Changing a nanobody's interface with toxin ParE1/3/4

The target was toxin ParE1/3/4: MSGHKVVYSEQAEKDLREIYEYIALTLLEPDIAKGQARRIMDAVVKLHHMPLRHQLYEKEPWRSKGLRVLPVDNYLVFYLPVEKQKTVAVVRIMYGGRNVEEQLLRTDTDK

The starting nanobody was: QVQLQESGGGLVQPGGSLRLSCAASGTIDSGFWMGWYRQAPGKERELVASIIDDGFIRYAESVEGRFTISRDNVKNTLYLQMNSLKPEDTAMYYCRDLGTNSWGQGTQVTVSS

Backbone model:
């Protein structure tokens, strides 16, 4: 059974790197940083299978664009399934506290 | 603190192969997210390949299919197998540990007739 190819956008890779570097280099917790990055990446790779199973993001314009949300611990992985290409594009990875909508407003999902 | 030492560079003909090594010393728990970068004269340093943990791998488009990153966690060593080398691959190659933002001193790779 072929599944979807899962790819990270340039911004999503930057998001993951910044999460990792913040925990490792600012909080000085490299083991925690390692565990957090690993759990996010493990959850993302599973999106190759049934990527439409997670909830749509509730607010426009992202809901109409098909943006979906995968929660991992206190983080949210935002992704777009592209069925014609059998691809899942990870668009953003961010802490699930305040400012999620504000950060999404700065994201160019057309690229 | 992590200290990184690259080796394996040299002069090679187009189409040839080299294997770079990066020995890491210091904290044994580091090395989760590591990468190879390169800098040609007059150019910005660029990512060549990175590896996260035990196999989450990314390559620059210009080297995909020709280079293979790997590591040996027992020897605490990161490798870059470079095949089908081109003159455009000529650069100083650096090893980096992202978790400590540590860099090695570099090893020169020159691809020339």
């Amino acid at each position: 059974m072929s599944g979807h190819k899962v790819v990270y956008s340039e911004q999503a890779e930057k998001d993951l790197r910044e999460i990792y570097e913040y925990i490792a280099l600012t909080l000085l917790e490299p083991d925690i940083a390692k565990g957090q990055a690993r759990r996010i990446m493990d959850a993302v790779v599973k999106l190759h299978h049934m990527p439409l199973r997670h909830q749509l993001y509730e607010k426009e314009p992202w809901r109409s664009k098909g943006l979906r949300v995968l929660p991992v611990d206190n983080y949210l992985v935002f992704y777009l399934p592209v069925e014609k290409q059998k691809t899942v594009a990870v668009v953003r990875i961010m802490y699930g506290g305040r400012n999620v909508e504000e950060q999404l407003l700065r994201t160019d999902t057309d690229k | 603190q992590v200290q990184l030492q690259e080796s394996g560079g040299g002069l090679v003909q187009p189409g040839g192969s080299l294997r770079l090594s990066c020995a890491a010393s210091g904290t044994i728990d580091s090395g989760f997210w590591m990468g190879w970068y390169r800098q040609a004269p007059g150019k910005e340093r660029e990512l060549v390949a990175s590896i996260i943990d035990d196999g989450f791998i990314r390559y620059a488009e210009s080297v995909e299919g020709r280079f293979t990153i790997s590591r040996d966690n027992v020897k605490n060593t990161l490798y870059l197998q470079m095949n089908s080398l081109k003159p455009e691959d000529t650069a100083m190659y650096y090893c980096r540990d992202l978790g400590t933002n540590s860099w090695g001193q570099g090893t020169q790779v020159t691809v020339s007739s």

All structures and all effects of sequence changes described here were computed, not measured.

1. The first step was W33D/F56H/R58W. In the starting binder, Trp33 in CDR1 lay against the target's Leu16, Arg17 and Tyr20, while in CDR2, Phe56 touched target Met41 and Arg58 formed a salt bridge with target Glu13. The variant was predicted to bind much more weakly and could not be placed reliably on the target. Trading a large ring for a small acid may have stripped out important packing, though the other changes could share the blame.

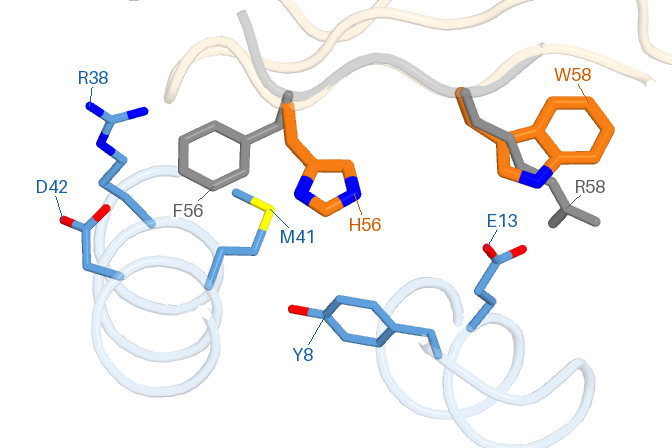
R58W and F56H laid onto the earlier design's pose near target Glu13 and Met41, with old side chains in gray, new ones in orange and target residues in blue. Only one of the repeated predictions is pictured each time, with dashes for its possible hydrogen bonds; the discussion ignores those that don't recur across predictions.

2. D54E/G55R changed two CDR2 neighbours in the starting design. Asp54 formed a salt bridge with target Arg38, and Gly55 had no lasting contact. The modelled interaction got stronger, making this the current lead. The binder's Glu54 held no steady contact and its Phe56 left target Met41, but its Arg55 paired with target Asp42. That new salt bridge plausibly outweighed both the losses and the nearby positive charge of target Arg38.

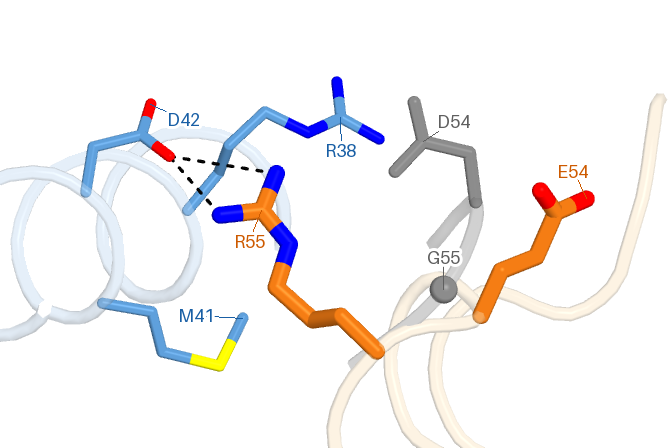
G55R and D54E beside target Arg38, Met41 and Asp42.

3. Next came W33I/R55K/G99M. Binder Trp33 covered target Leu16, Arg17 and Tyr20, binder Arg55 paired with target Asp42, and Gly99 in CDR3 grazed target Tyr20, Ala24 and Leu25. Predicted binding was far weaker than for the current lead, with no dependable binding geometry. Isoleucine may have been a poor substitute for a broad ring, or methionine may have crowded the glycine site.

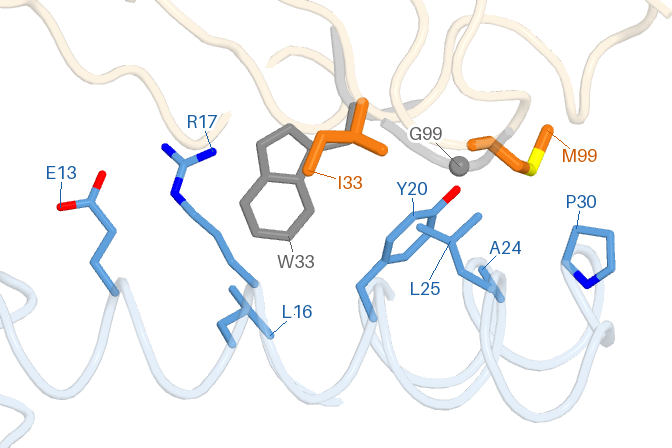
G99M and W33I with target Leu16, Arg17, Tyr20, Ala24 and Leu25.

4. R58K/L98M replaced the binder's salt-bridge partner for target Glu13 and a CDR3 leucine resting on target Arg17. Together they were predicted to be very harmful. Binder Lys58 kept the bridge, while Met98 only brushed target Glu21. The binder's Asp29 and Asp53 gained packing with target Lys34 and Arg38, respectively. Losing the leucine's contact may have mattered, but these shifts do not readily explain so large a drop.

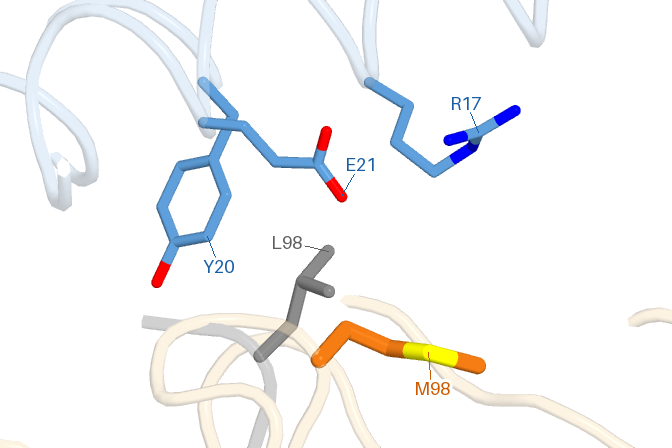
L98M near target Arg17, Tyr20 and Glu21.

5. This step made F32P/I52L/R55T. Phe32 in CDR1 sat among target Tyr20, Lys34 and Ala37, Ile52 in CDR2 touched target Met41, and binder Arg55 paired with target Asp42. The modelled interaction became much weaker, and no trustworthy arrangement emerged. Proline removes the aromatic ring and constrains the backbone, so it is a reasonable suspect, although it was not tested alone.

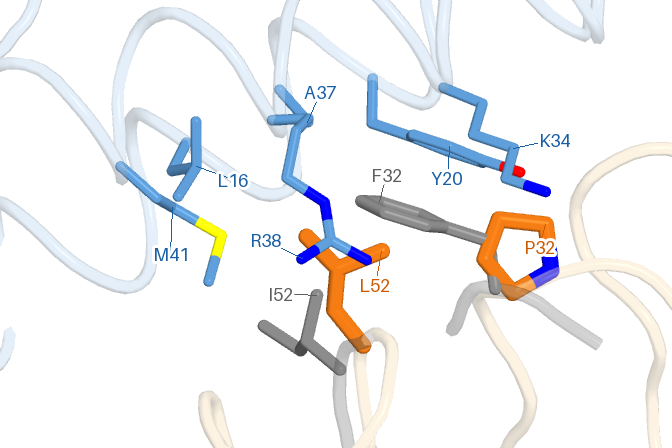
F32P and I52L with target Tyr20, Lys34, Ala37 and Met41.

6. R55N/R58S/L98R replaced the binder arginines that paired with target Asp42 and Glu13, along with the leucine on target Arg17. This design was predicted to bind far more weakly. Its position on the target was uncertain, but removing two salt bridges while putting a positive charge near target Arg17 probably made a poor electrostatic match.

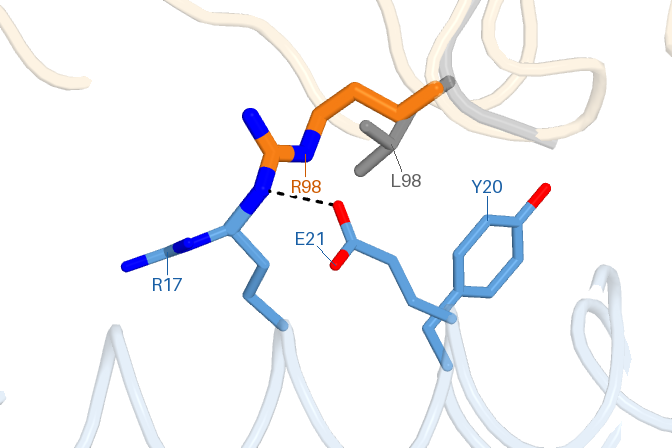
L98R beside target Arg17, Tyr20 and Glu21.

7. In F32L/I52L/D53S, the outgoing binder residues were the ring against target Tyr20, Lys34 and Ala37, the isoleucine on target Met41, and the CDR2 aspartate paired with target Arg38. Predicted binding fell sharply, leaving no reliable contacts to inspect. Leucine keeps hydrophobic character but alters shape, so poorer packing, the missing acid or both could have been responsible.

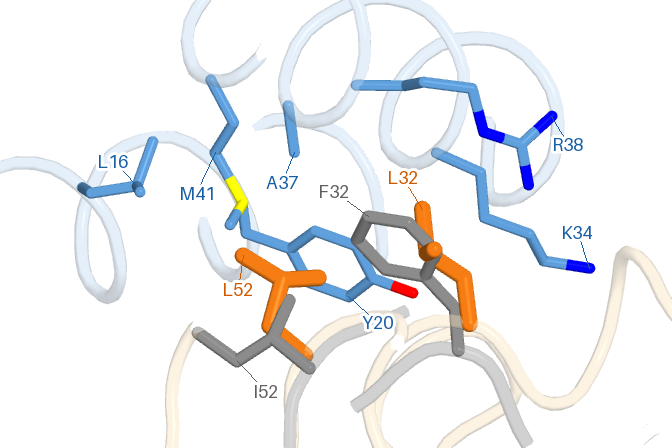
F32L and I52L among target Tyr20, Lys34, Ala37 and Met41.

8. R55Y/R96K/G99A followed. In the current lead, Arg55 bridged to target Asp42, Arg96 in CDR3 just reached target Glu21, and Gly99 skimmed target Tyr20, Ala24 and Leu25. The combination was predicted to be strongly harmful and gave no well-defined complex. Tyrosine cannot form the salt bridge, and even alanine might have disturbed a loop that relied on glycine's flexibility.

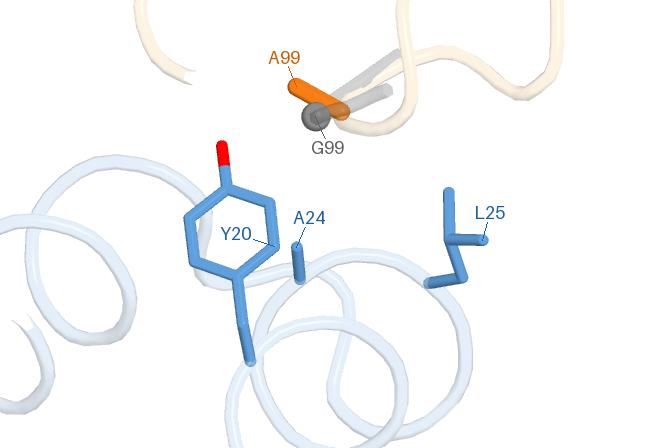
G99A next to target Tyr20, Ala24 and Leu25.

9. F32S/R58Y/N101F involved all three binder loops. Phe32 had contacted target Tyr20, Lys34 and Ala37, Arg58 had paired with target Glu13, and Asn101 had leaned on target Leu25. The modelled interaction weakened greatly, and the binder found no convincing placement. Small, polar serine would be expected to leave the phenylalanine's patch uncovered, a loss that rings added elsewhere might not repay.

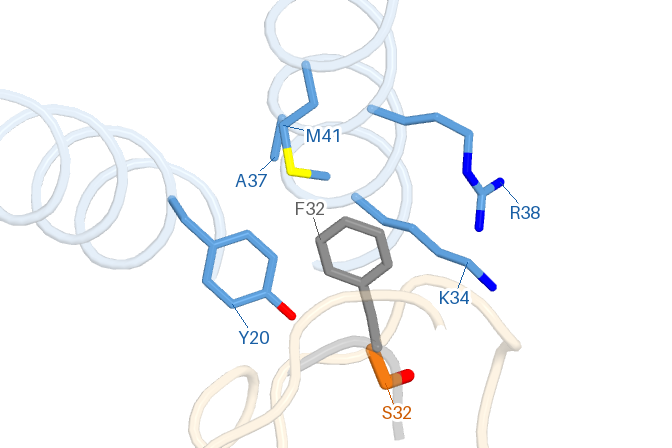
F32S laid onto the earlier design's pose, with target Tyr20, Lys34 and Ala37.

10. D53A/R58A/L98I altered the binder's salt-bridge partners for target Arg38 and Glu13, plus its leucine on target Arg17. The variant was predicted to bind more weakly. Ala53 hardly reached target Arg38, Ala58 touched target Glu13, and Ile98 spread over target Arg17, Tyr20 and Glu21. Binder Ser50 gained a hydrogen bond to target Glu13, binder Glu61 gained a backbone hydrogen bond with target Glu10, and binder Arg96 approached the like-charged target Arg17. The added contacts apparently fell short of replacing two salt bridges.

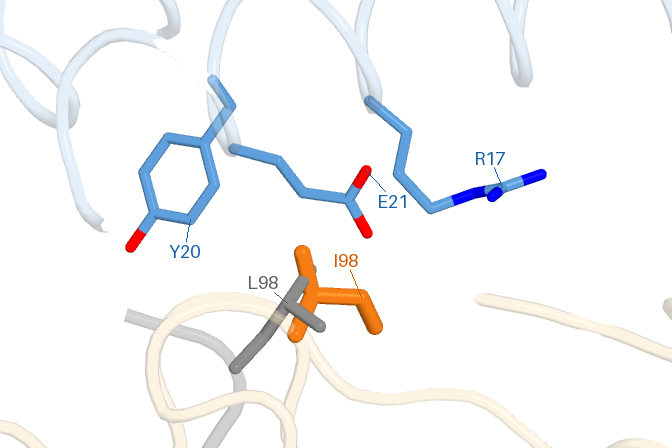
L98I with target Arg17, Tyr20 and Glu21.

11. The next changes were F32E/W33Y/D53E. The binder's two CDR1 rings together covered target Leu16, Arg17, Tyr20, Lys34 and Ala37, and its Asp53 paired with target Arg38. Much weaker binding was predicted, without a credible pose. A charge in the phenylalanine's largely nonpolar site could have been costly, but this step could not separate the three effects.

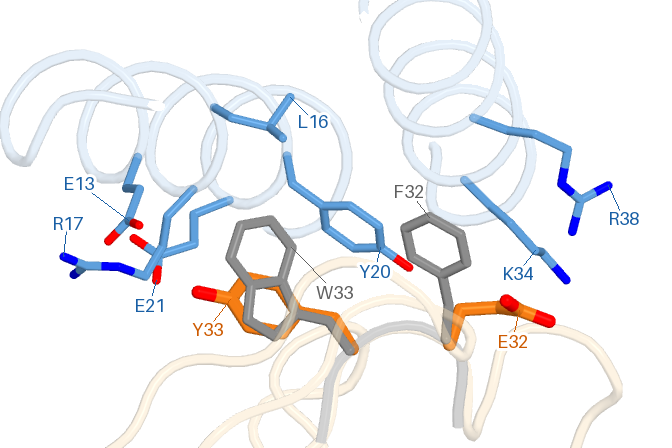
F32E and W33Y near target Leu16, Arg17, Tyr20 and Lys34.

12. F32W/D53F/R58W put large aromatics in place of the binder's ring at target Tyr20, Lys34 and Ala37 and its charged partners for target Arg38 and Glu13. The modelled interaction got far weaker. Trp32 kept the old neighbours, Phe53 lay against target Lys34, Arg38 and Met41, and Trp58 contacted target Tyr8, Glu10 and Glu13, hydrogen bonding to that tyrosine's backbone. Both salt bridges were gone, however, and binder Arg96 came close to target Arg17. Extra packing seemed a poor exchange for matched charges.

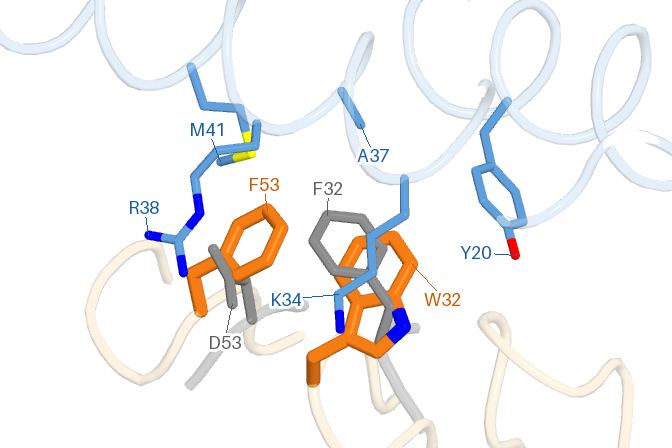
F32W and D53F with target Tyr20, Lys34, Arg38 and Met41.

13. F56I/G99E changed a CDR2 ring that now rested on target Tyr8 and Glu13, and the glycine lightly touching target Tyr20, Ala24 and Leu25. The pair was predicted to be very harmful. Binder Ile56 contacted target Tyr8 and Met41, and Glu99 formed a salt bridge with target Lys34. Meanwhile, binder Arg58 lost its bridge to target Glu13 and touched target Glu10. Strain from replacing glycine was possible, but the contacts alone did not settle the cause.

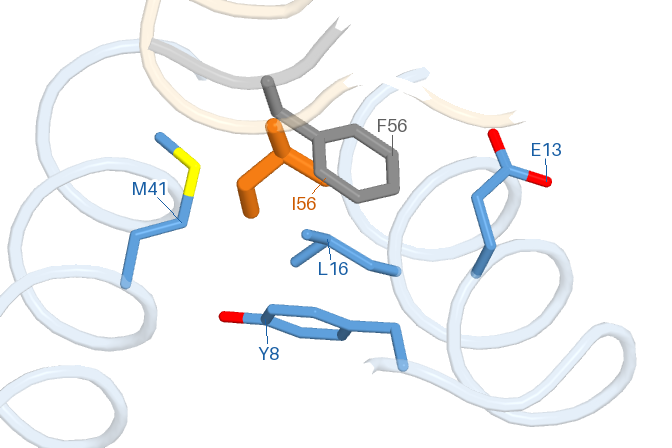
F56I among target Tyr8, Glu13, Leu16 and Met41.

14. W33Y/R55H/L98V replaced the binder's tryptophan on target Leu16, Arg17 and Tyr20, its arginine near target Arg38 and Asp42, and its leucine on target Arg17. This variant was predicted to bind more tightly and became the current lead. Tyr33 lay along target Arg17, Tyr20 and Glu21 and hydrogen bonded to that glutamate. His55 made no lasting contact, and Val98 only grazed the target. Binder Ile52 moved from target Met41 to Arg17, binder Phe56 gained target Leu16 and Met41, and binder Arg58 lost its salt bridge. A ring with a well-placed hydroxyl may have helped, which would suggest that step 11 suffered from its other changes.

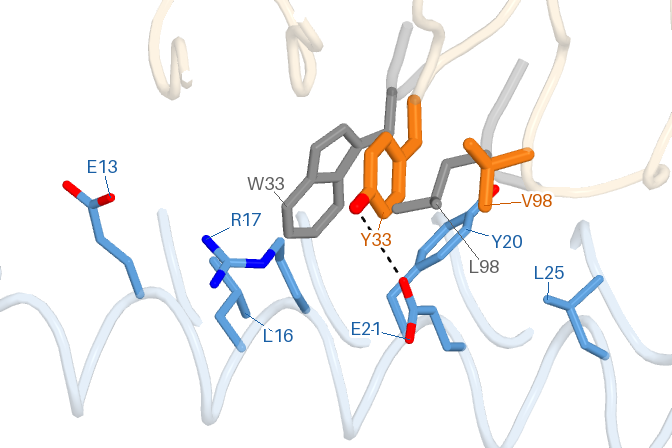
W33Y and L98V with target Arg17, Tyr20, Glu21 and Leu25.

15. Y33F/G99S removed the binder hydroxyl bonded to target Glu21 and added a side chain where glycine skimmed target Tyr20, Ala24, Leu25 and Pro30. The modelled interaction was much weaker than the current lead's, and the complex was poorly defined. That fitted a useful role for the hydrogen bond, but it equally fitted a need for glycine at binder position 99.

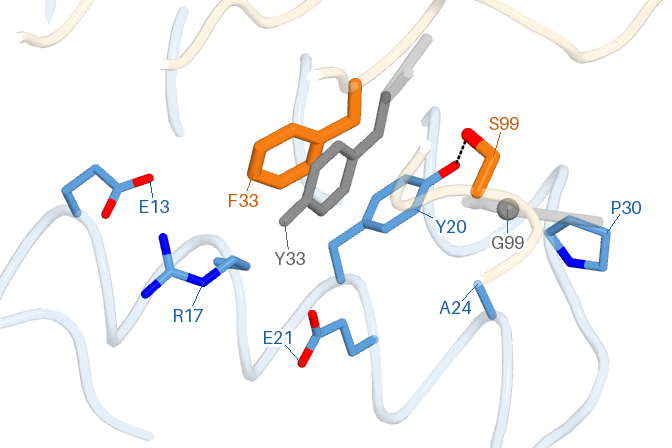
Y33F and G99S near target Tyr20, Glu21, Ala24 and Pro30.

16. In I28T/H55R/F56I, neither Ile28 in CDR1 nor His55 in CDR2 had a steady contact, while binder Phe56 touched target Tyr8, Leu16 and Met41. The set was predicted to be helpful and was carried into the current lead. Thr28 made no lasting contact either. Arg55 again paired with target Asp42 near Arg38, Ile56 met target Tyr8 and Glu13, and both joined binder Ile52 around target Met41. The restored bridge and this clustering probably contributed. F56I had also appeared in step 13, so that loss may have reflected G99E or the different background.

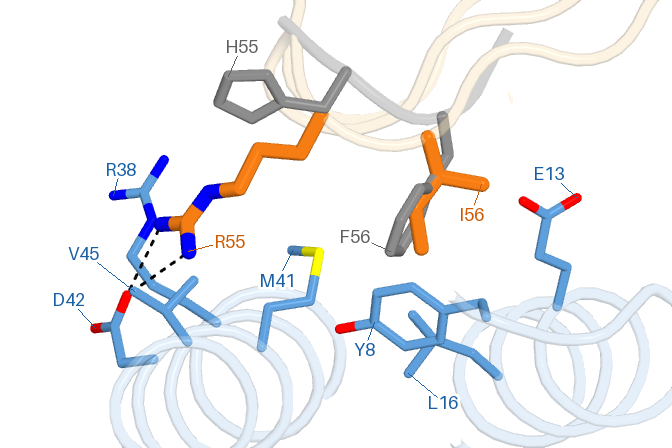
F56I and H55R with target Tyr8, Glu13, Arg38, Met41 and Asp42.

17. D29W/D53R/G99I changed a CDR1 aspartate near the like-charged target Asp31, the aspartate engaging target Arg38 and Met41, and the glycine brushing target Tyr20, Ala24, Leu25 and Pro30. The design was predicted to bind far more weakly and could not be positioned with confidence. Likely repulsion from target Arg38 and added bulk in CDR3 could each have hidden any benefit from removing the CDR1 charge.

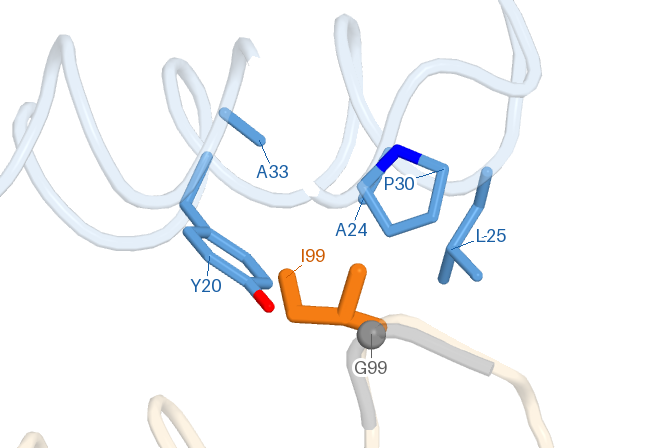
G99I laid onto the earlier design's pose, with target Tyr20, Ala24, Leu25 and Pro30.

The best design overall came from step 16 and carried I28T/W33Y/D54E/G55R/F56I/L98V. It was predicted to bind much more tightly than the starting nanobody, with moderate confidence in its modelled interface.

Its sequence was: QVQLQESGGGLVQPGGSLRLSCAASGTTDSGFYMGWYRQAPGKERELVASIIDERIIRYAESVEGRFTISRDNVKNTLYLQMNSLKPEDTAMYYCRDVGTNSWGQGTQVTVSS

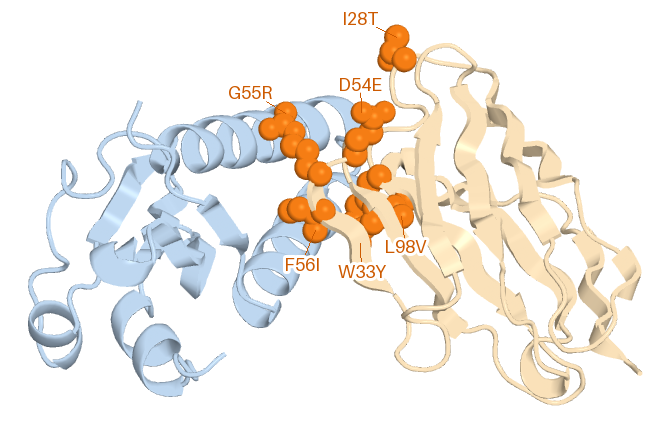
The whole final complex, with the target in pale blue, the binder in pale orange and side chains that differ from the start as orange spheres.

Against this target, the predictions favored two CDR1 aromatics lying on the helices. Binder Phe32 spanned target Tyr20, Lys34, Ala37, Arg38 and Met41, while binder Tyr33 covered target Arg17 and Tyr20 and hydrogen bonded to target Glu21. In CDR2, they favored hydrophobic Ile52 and Ile56 around target Met41, flanked by complementary charges: Asp53 for target Arg38 and Arg55 for target Asp42. The latter bridge seemed useful but dispensable, since one lead lacked it.

The predictions argued against replacing binder Phe32 or Asp53, exchanging salt bridges for aromatic bulk, or putting any tested side chain in place of binder Gly99. They also favored keeping binder Arg58, although its final position against the like-charged target Arg17 did not explain why. Because every change came with others, these are preferences inferred from combinations, and no single residue's contribution was isolated.